Designing a nanobody against a BPL/LPL catalytic domain

The surface this nanobody covers is made of two helical stretches, nearby loops and a tyrosine from a strand, and it mixes nonpolar side chains with polar and charged ones. It belongs to a BPL/LPL catalytic domain-containing protein from unclassified Elusimicrobiota.

Target sequence: MKLMKKALIIETPLLDVYGQMAADEALCDALPAPYLVRFYNWKEPGITFGYSQRRAAVGEAISAAGCPIKAVTRRPTGGGIVFHETDLTFCFIFPSPGAYFEPGKTYNRLHRAITAEYSRLGISFELLNEKTRDYAVNDPAMNCFKKPVSMDILYNGKKVLGGALRKFGGRMLYQASFQAPDARTNPGPHKNAVIKALGGEFGLEWETAGMPEATLEKAAALAGTKYRAREWNERI

Starting nanobody: QLQLVESGGGLVQAGGSMRLSCAASGTIDNYAMGWHRQAPGKQRELVAKIYTALAEYDDSVKGRFTISRDNTKNTVYLQMNSLKVEDTAVYYCAAQPVLSPEPSYWGQGTQVTVSS

Predicted structure:
């Protein structure tokens, strides 16, 4: 019998956009297990945008979309704007690859595992493979320097999964939006596919657990002091 | 033991339409469901597969066939439009459990004959 690593599936309350981003950070700060996945829905529609996006440009894009959603916050991870209306959102927190970190290889590993699981079930996903494969880890002070980091998963030419990564010390945070047509209304089979993909790729044995009370308290504080704050959202 | 029963096959003229149904004896929510066909003298081949609301089709039927499912009725459908003589085959419903590498349950098959 192969020795499997313990991993948690974290159940979480409905929170607004600020609370959900804060919960992911709070879990990174006080991780209850080396590996965990957290699927979450939104108390109300919200918008998240990437760590390195300029807030003014995000505001213009939201206005141009004619979107009435008022709850908008910067994610701790990179990537672009995500409108959280019908998606299935999740994070995966796992050990950093150590001294050598290549974001593109990490994205590829995660997204190939998910793609392979859907292929085993008879569904052909496609990885959007941009020309540039090299990434720099996001520089918090970077202003105009951007690299395409998108390893989005497509289904019939439409984006079905987008993800973003950030390193928190010895841990990686992967945040993802799964946008299959029934992702919100029939989430169980999609959750199961993701859980199986990650479990197989990392050799994990899953156990369901609730969000620790101390982590929820920290998330509430971070939501107020950071994710709602101008200093975080308008840092650039 | 999941049991699958196909219906809706028969004779149809080229260019016509036909809808196949596959009734399952139990819940299909966590199965990848599929339609396969076997033409005379050929190996059985996958025609369409559906997992959740996501579907995949053989190139020969894309744009003409649509697989769908109604989990409340434990039923899978194959809508076949613009039928060609080459679509003549026995059509089988199949169910793949999420833990299995391949379909574990098969129906008896229903004959589809497309005449010119």
């Amino acid at each position: 019998m192969k020795l499997m690593k313990k991993a948690l599936i974290i159940e979480t309350p409905l929170l607004d956009v600020y609370g959900q981003m804060a919960a992911d950070e709070a879990l990174c700060d006080a991780l209850p297990a080396p590996y965990l996945v957290r699927f979450y829905n939104w108390k109300e529609p919200g918008i998240t945008f990437g760590y390195s996006q300029r807030r003014a440009a995000v505001g213009e894009a939201i206005s141009a979309a004619g979107c009435p959603i008022k709850a908008v916050t910067r994610r701790p991870t990179g990537g672009g704007i995500v409108f959280h209306e019908t998606d299935l959102t999740f994070c995966f927190i796992f050990p950093s690859p150590g001294a050598y970190f290549e974001p593109g290889k990490t994205y590829n590993r995660l997204h190939r595992a998910i793609t392979a699981e859907y292929s085993r079930l008879g569904i052909s996903f496609e990885l959007l493979n941009e020309k540039t494969r090299d990434y720099a880890v996001n520089d918090p002070a970077m202003n105009c320097f951007k690299k395409p980091v998108s390893m989005d998963i497509l289904y019939n030419g439409k984006k079905v999964l987008g993800g973003a990564l950030r390193k928190f010390g010895g841990r990686m945070l992967y945040q993802a939006s799964f946008q299959a047509p029934d992702a919100r209304t029939n989430p169980g089979p999609h959750k199961n596919a993701v859980i199986k993909a990650l479990g197989g790729e990392f050799g994990l044995e899953w156990e369901t657990a609730g969000m620790p009370e101390a982590t929820l308290e920290k998330a509430a504080a971070l939501a107020g002091t950071k994710y709602r704050a101008r200093e975080w959202n308008e840092r650039i | 033991q999941l049991q699958l029963v196909e219906s809706g096959g028969g004779l149809v003229q080229a260019g016509g339409s036909m809808r196949l149904s596959c009734a399952a004896s139990g819940t299909i929510d966590n199965y990848a469901m599929g339609w396969h066909r076997q033409a005379p003298g050929k190996q059985r081949e996958l025609v369409a597969k559906i997992y959740t609301a996501l579907a995949e089709y053989d190139d020969s039927v894309k744009g003409r066939f649509t697989i769908s499912r109604d989990n409340t009725k434990n039923t899978v459908y194959l809508q076949m439009n613009s039928l060609k003589v080459e679509d003549t085959a026995v059509y089988y419903c199949a169910a793949q459990p999420v833990l299995s590498p391949e379909p574990s349950y098969w129906g008896q098959g229903t004959q589809v004959t497309v005449s010119s």

All structures here are predicted, and each mutation's effect is computed from them rather than measured. Each variant is built on and compared with the template, the best design so far. Residues are numbered sequentially along each chain, without an antibody numbering scheme.

1. Problem: What happens when K49F puts an aromatic ring in place of a lysine in the binder's CDR2? Solution: The variant is less likely to bind, by the model. Lys49 rests against the target's Leu121 and Gly122, whereas the phenylalanine variant cannot be placed reliably. A rigid ring may fit this spot less easily than a flexible chain. The template keeps Lys49.

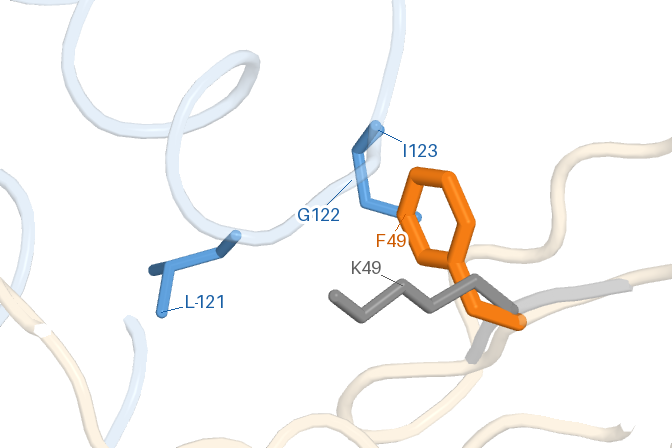
K49F overlaid on the template's pose near target Leu121, Gly122 and Ile123, with the old side chain gray, the new one orange and target residues blue. Only one of the repeated predictions is pictured each time, with dashes for its possible hydrogen bonds; the discussion ignores those that don't recur across predictions.

2. Problem: How do A53I and A55T, which enlarge two CDR2 alanines, fare together? Solution: The calculation strongly disfavors the pair, and it is dropped. In the template, Ala53 touches the target's Asp182 and hydrogen-bonds to it through the backbone, while the backbone of Ala55 bonds to the target's Tyr155. The variant has no dependable pose. Branched side chains could disturb these close approaches, but this comparison cannot assign blame to either.

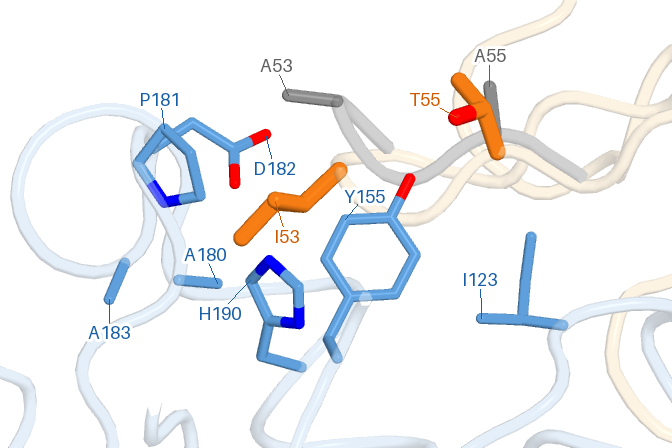
A53I and A55T overlaid on the template's pose, with target residues including Tyr155, Pro181 and Asp182.

3. Problem: What does Y51R, trading a CDR2 ring for a positive charge, do? Solution: The modelled interaction gets much weaker. Tyr51 nestles among the target's Tyr118, Leu121, Ile123 and Pro189, and hydrogen-bonds to that proline's backbone. With arginine, no convincing complex emerges, probably because burying a charge among these largely nonpolar groups is costly. The template is unchanged.

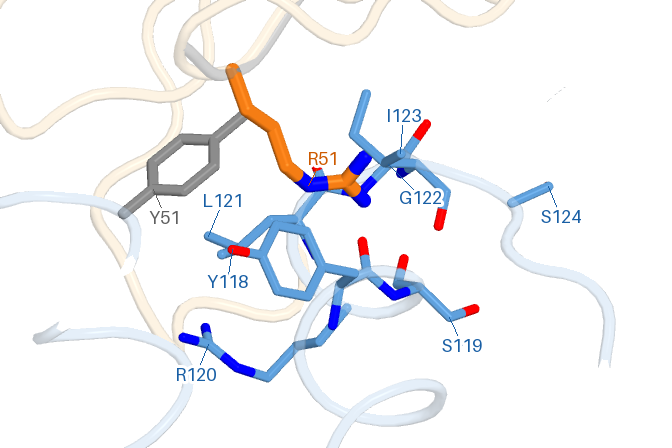
Y51R overlaid on the template's pose beside the target segment from Tyr118 to Ser124.

4. Problem: Does it matter if E56D shortens an acidic CDR2 side chain by one carbon? Solution: The variant is superior by the score and becomes the template. Glu56 lies against the target's Ser124 and hydrogen-bonds to its backbone. Asp56 keeps that bond and adds one to the serine's side chain. Since the charge is the same, the shorter reach seems to position the polar group better.

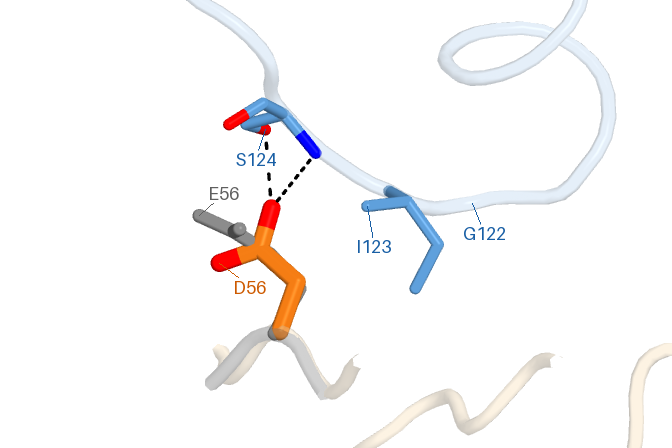
E56D beside target Gly122, Ile123 and Ser124.

5. Problem: What is the effect of A53I alone? Solution: By the model, this variant is far less likely to bind, so Ala53 stays. No trustworthy pose shows what becomes of the alanine's contact and backbone hydrogen bond with the target's Asp182. Isoleucine plausibly takes up too much room for the loop to approach the aspartate, which could also account for the earlier pair's result.

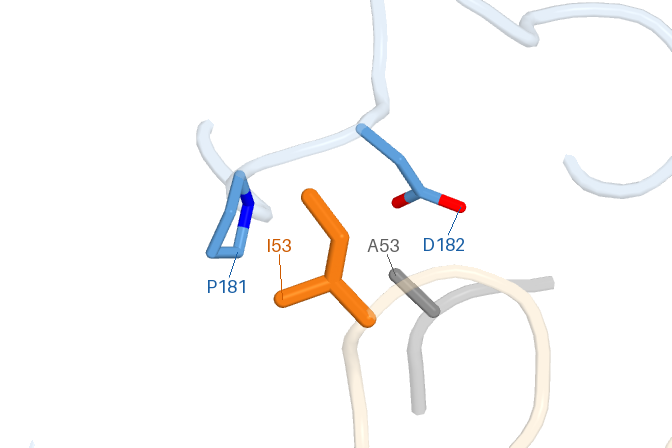
A53I beside target Pro181 and Asp182.

6. Problem: What follows when Y51A reduces the CDR2 tyrosine to a methyl side chain? Solution: The variant is far inferior by the score and is set aside. Its placement is uncertain, but alanine can hardly span the target's Tyr118, Leu121, Ile123 and Pro189 as tyrosine does. Taken with the arginine result, this suggests that the site needs nonpolar bulk, and that merely avoiding charge is not enough.

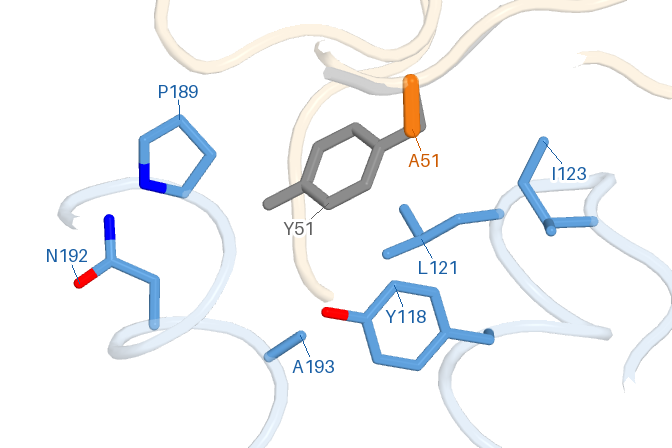
Y51A overlaid on the template's pose, with target residues including Tyr118, Leu121, Ile123 and Pro189.

7. Problem: How does the binder respond to A32F in CDR1 combined with S100E in CDR3? Solution: Its modelled interaction weakens greatly, and neither mutation is kept. Ala32 touches the target's Leu121, and the backbone of Ser100 hydrogen-bonds to the target's Arg120. Glutamate might be expected to pair with that arginine, yet the variant finds no reliable arrangement. Crowding by the ring is one possibility, though the two effects cannot be separated.

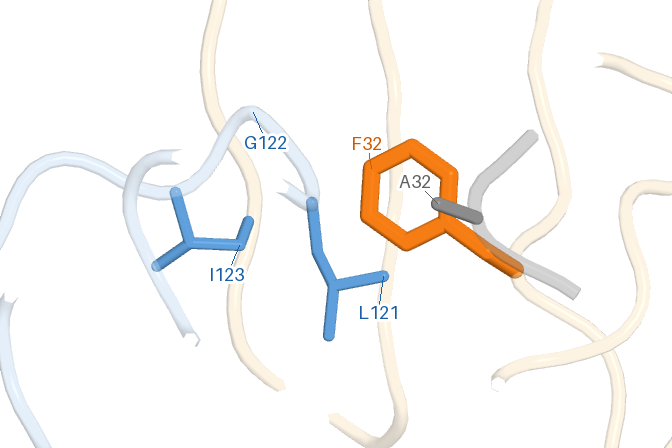
A32F beside target Leu121, Gly122 and Ile123.

8. Problem: What comes of removing a CDR2 hydroxyl with Y51F while replacing a CDR3 proline with P101S? Solution: The calculation favors this variant, and both mutations enter the template. Phe51 loses the hydrogen bond to the target's Pro189 but keeps the tyrosine's packing partners and also reaches the target's Ala193. Ser101, like the proline, only grazes the target's Arg120. Elsewhere, binder Val98 shifts from target Leu121 to Asn192, and binder Leu54 loses touch with target His190. The hydroxyl appears dispensable, although neither mutation can be credited alone.

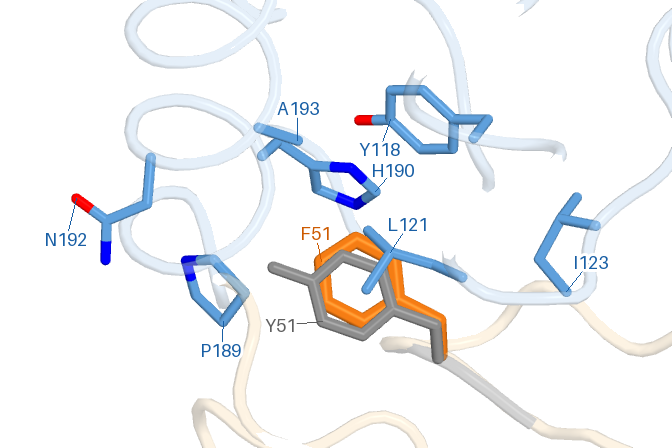
Y51F among target residues including Tyr118, Leu121, Ile123, Pro189 and Ala193.

9. Problem: What does A55T do on its own in CDR2? Solution: The variant is about level with the template by the score, so Ala55 remains. Threonine preserves the backbone hydrogen bond to the target's Tyr155 and adds another through its side chain. The new bond may only repay the cost of taking polar groups out of water.

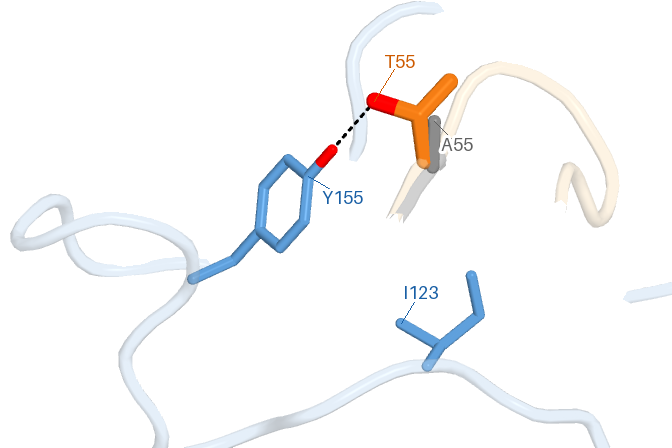
A55T beside target Ile123 and Tyr155.

10. Problem: How does N30S, which shortens a polar CDR1 side chain, affect the design? Solution: The modelled interaction is essentially unchanged. Asn30 hydrogen-bonds to the target's Asn192, while Ser30 merely brushes the target's Pro189. Binder Leu99 also loses its packing against target Lys196. These contacts seem to contribute little, and the template retains Asn30.

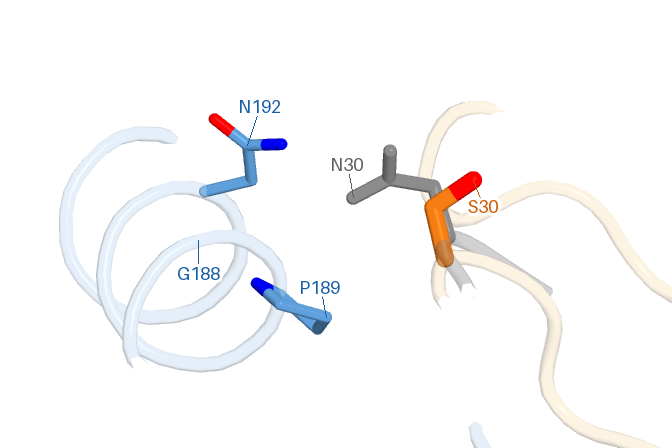
N30S near target Gly188, Pro189 and Asn192.

11. Problem: What if D56N turns the CDR2 aspartate into a neutral amide of similar size? Solution: The variant is more likely to bind, by the model, and takes over as the template. Asn56 keeps the hydrogen bond to the side chain of the target's Ser124, but gives up the backbone bond and a contact with target Ile123. Binder Val98 returns from target Asn192 to Leu121, and binder Leu99 eases away from target Lys196. The contacts alone do not explain the gain; perhaps a neutral group is easier to bury partly.

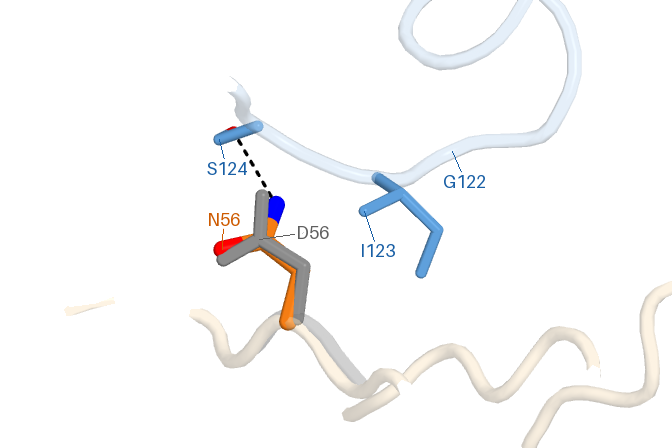
D56N beside target Gly122, Ile123 and Ser124.

12. Problem: What happens when T52I makes a branched CDR2 residue larger and wholly nonpolar? Solution: It is heavily disfavored by the calculation. Thr52 sits against the target's Pro189 and His190 and hydrogen-bonds to the histidine. Isoleucine touches both, and target Asn186 too, but cannot make that bond. The backbone bond from binder Ala53 to target Asp182 also disappears. Extra packing apparently cannot replace these polar links, so Thr52 stays.

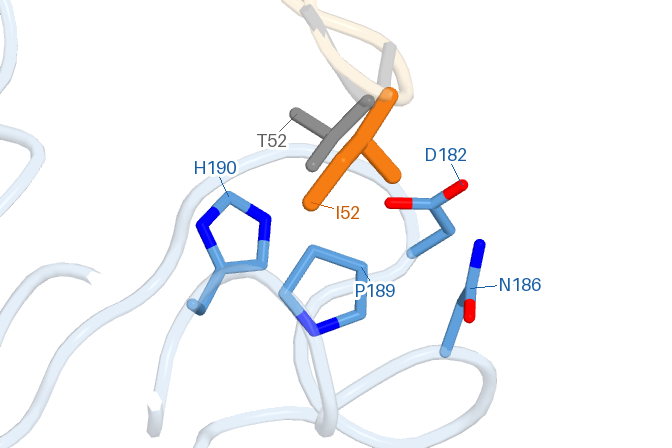
T52I among target Asp182, Asn186, Pro189 and His190.

13. Problem: How does S101V, placing a nonpolar branch in CDR3, compare? Solution: It is inferior by the score, and Ser101 is retained. Serine and valine both make only glancing contact with the target's Arg120, so the contacts offer no explanation. Valine may suit the loop's shape or its exposure to water less well.

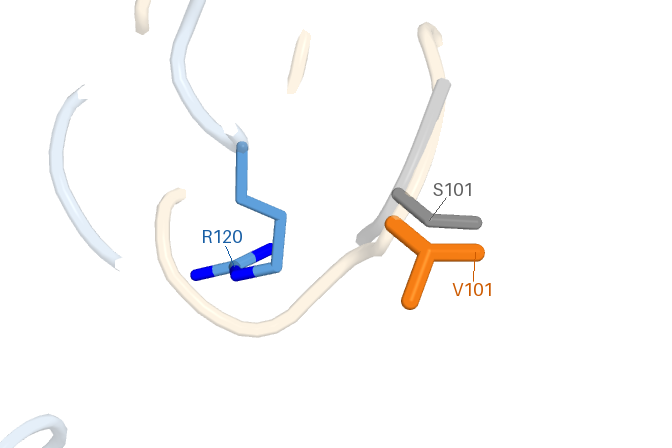
S101V near target Arg120.

14. Problem: What results from L99T, which makes a CDR3 side chain smaller and more polar? Solution: The modelled interaction gets stronger, and Thr99 joins the template. Leucine only skims the target's Arg120 and Lys196, and threonine skims just the arginine. No new contact accounts for the improvement, but a polar residue may be more comfortable beside these charged groups.

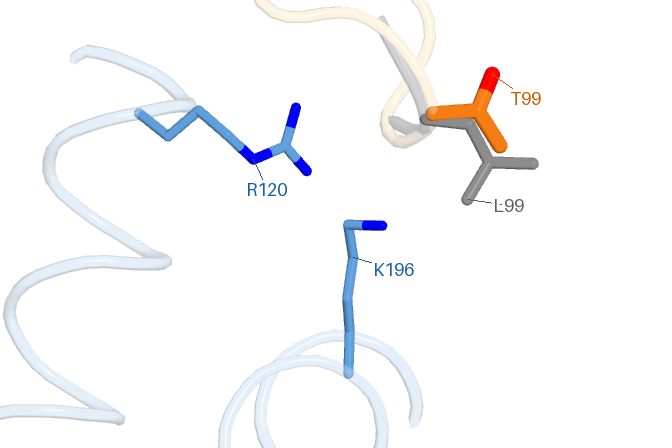
L99T near target Arg120 and Lys196.

15. Problem: What does L54Y do by swapping a CDR2 leucine for a larger aromatic residue? Solution: The model makes this variant less likely to bind, so Leu54 stays. Leucine contacts the target's Tyr118, Ile123, Phe125, Tyr155, Ala180 and His190. Tyrosine loses Tyr118 and adds target Val160 and Pro181. Binder Ala53 also meets Pro181, and binder Asn30 bonds to target Asn192, but the hydrogen bond from binder Thr52 to target His190 is lost. The ring may nudge CDR2 out of position, outweighing the added contacts.

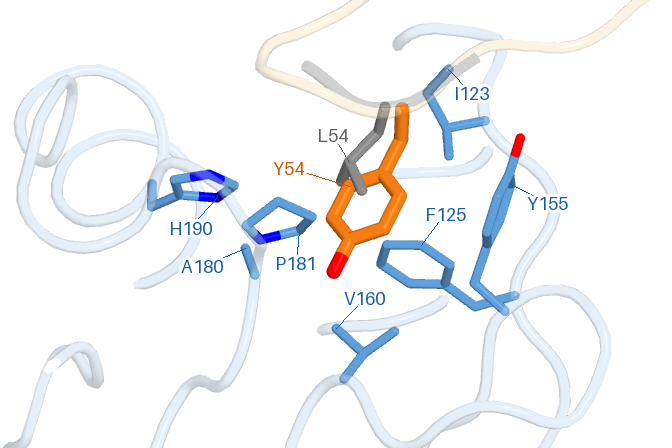
L54Y among target residues including Phe125, Tyr155, Val160, Pro181 and His190.

The best design overall is variant 14, which carries Y51F, E56N, L99T and P101S relative to the start. It is far superior to the start by the score, and its interface is predicted with confidence.

Final nanobody: QLQLVESGGGLVQAGGSMRLSCAASGTIDNYAMGWHRQAPGKQRELVAKIFTALANYDDSVKGRFTISRDNTKNTVYLQMNSLKVEDTAVYYCAAQPVTSSEPSYWGQGTQVTVSS

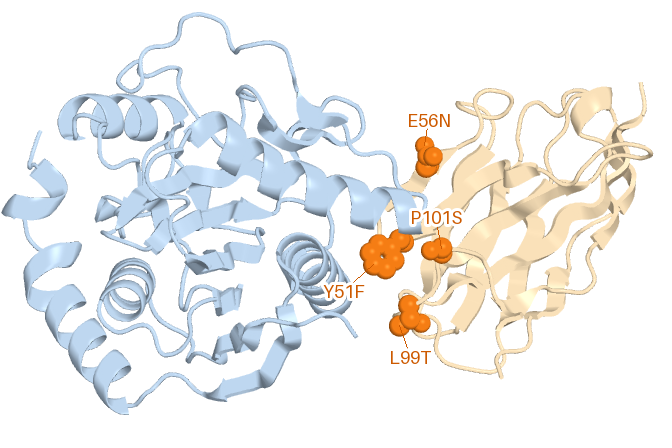
The final complex, with the target pale blue, the binder pale orange and side chains that differ from the start as orange spheres.

For this target, the predictions favor an interface carried mainly by CDR2. An aromatic ring at binder position 51 covers the target's Tyr118, Leu121, Ile123 and Pro189, while leucine at 54 fills the neighboring hollow by Phe125 and Tyr155. Threonine at 52 bonds to target His190, and alanine at 53 brings the backbone up to target Asp182. Position 55 accepts alanine or threonine, and position 56 does best with a short, neutral hydrogen-bonding partner for target Ser124.

Around this core, binder Ala32 and Lys49 touch target Leu121 and Gly122 respectively, and binder Gln96, Val98 and Ser100 hold target Arg120 through hydrogen bonds involving backbone atoms. At the fringe, the predictions prefer threonine to leucine at binder position 99 and serine to valine at 101. They argue against losing the ring at 51, removing the hydroxyl at 52, adding bulk at 53 or 54, placing phenylalanine at 49, and combining A32F with S100E.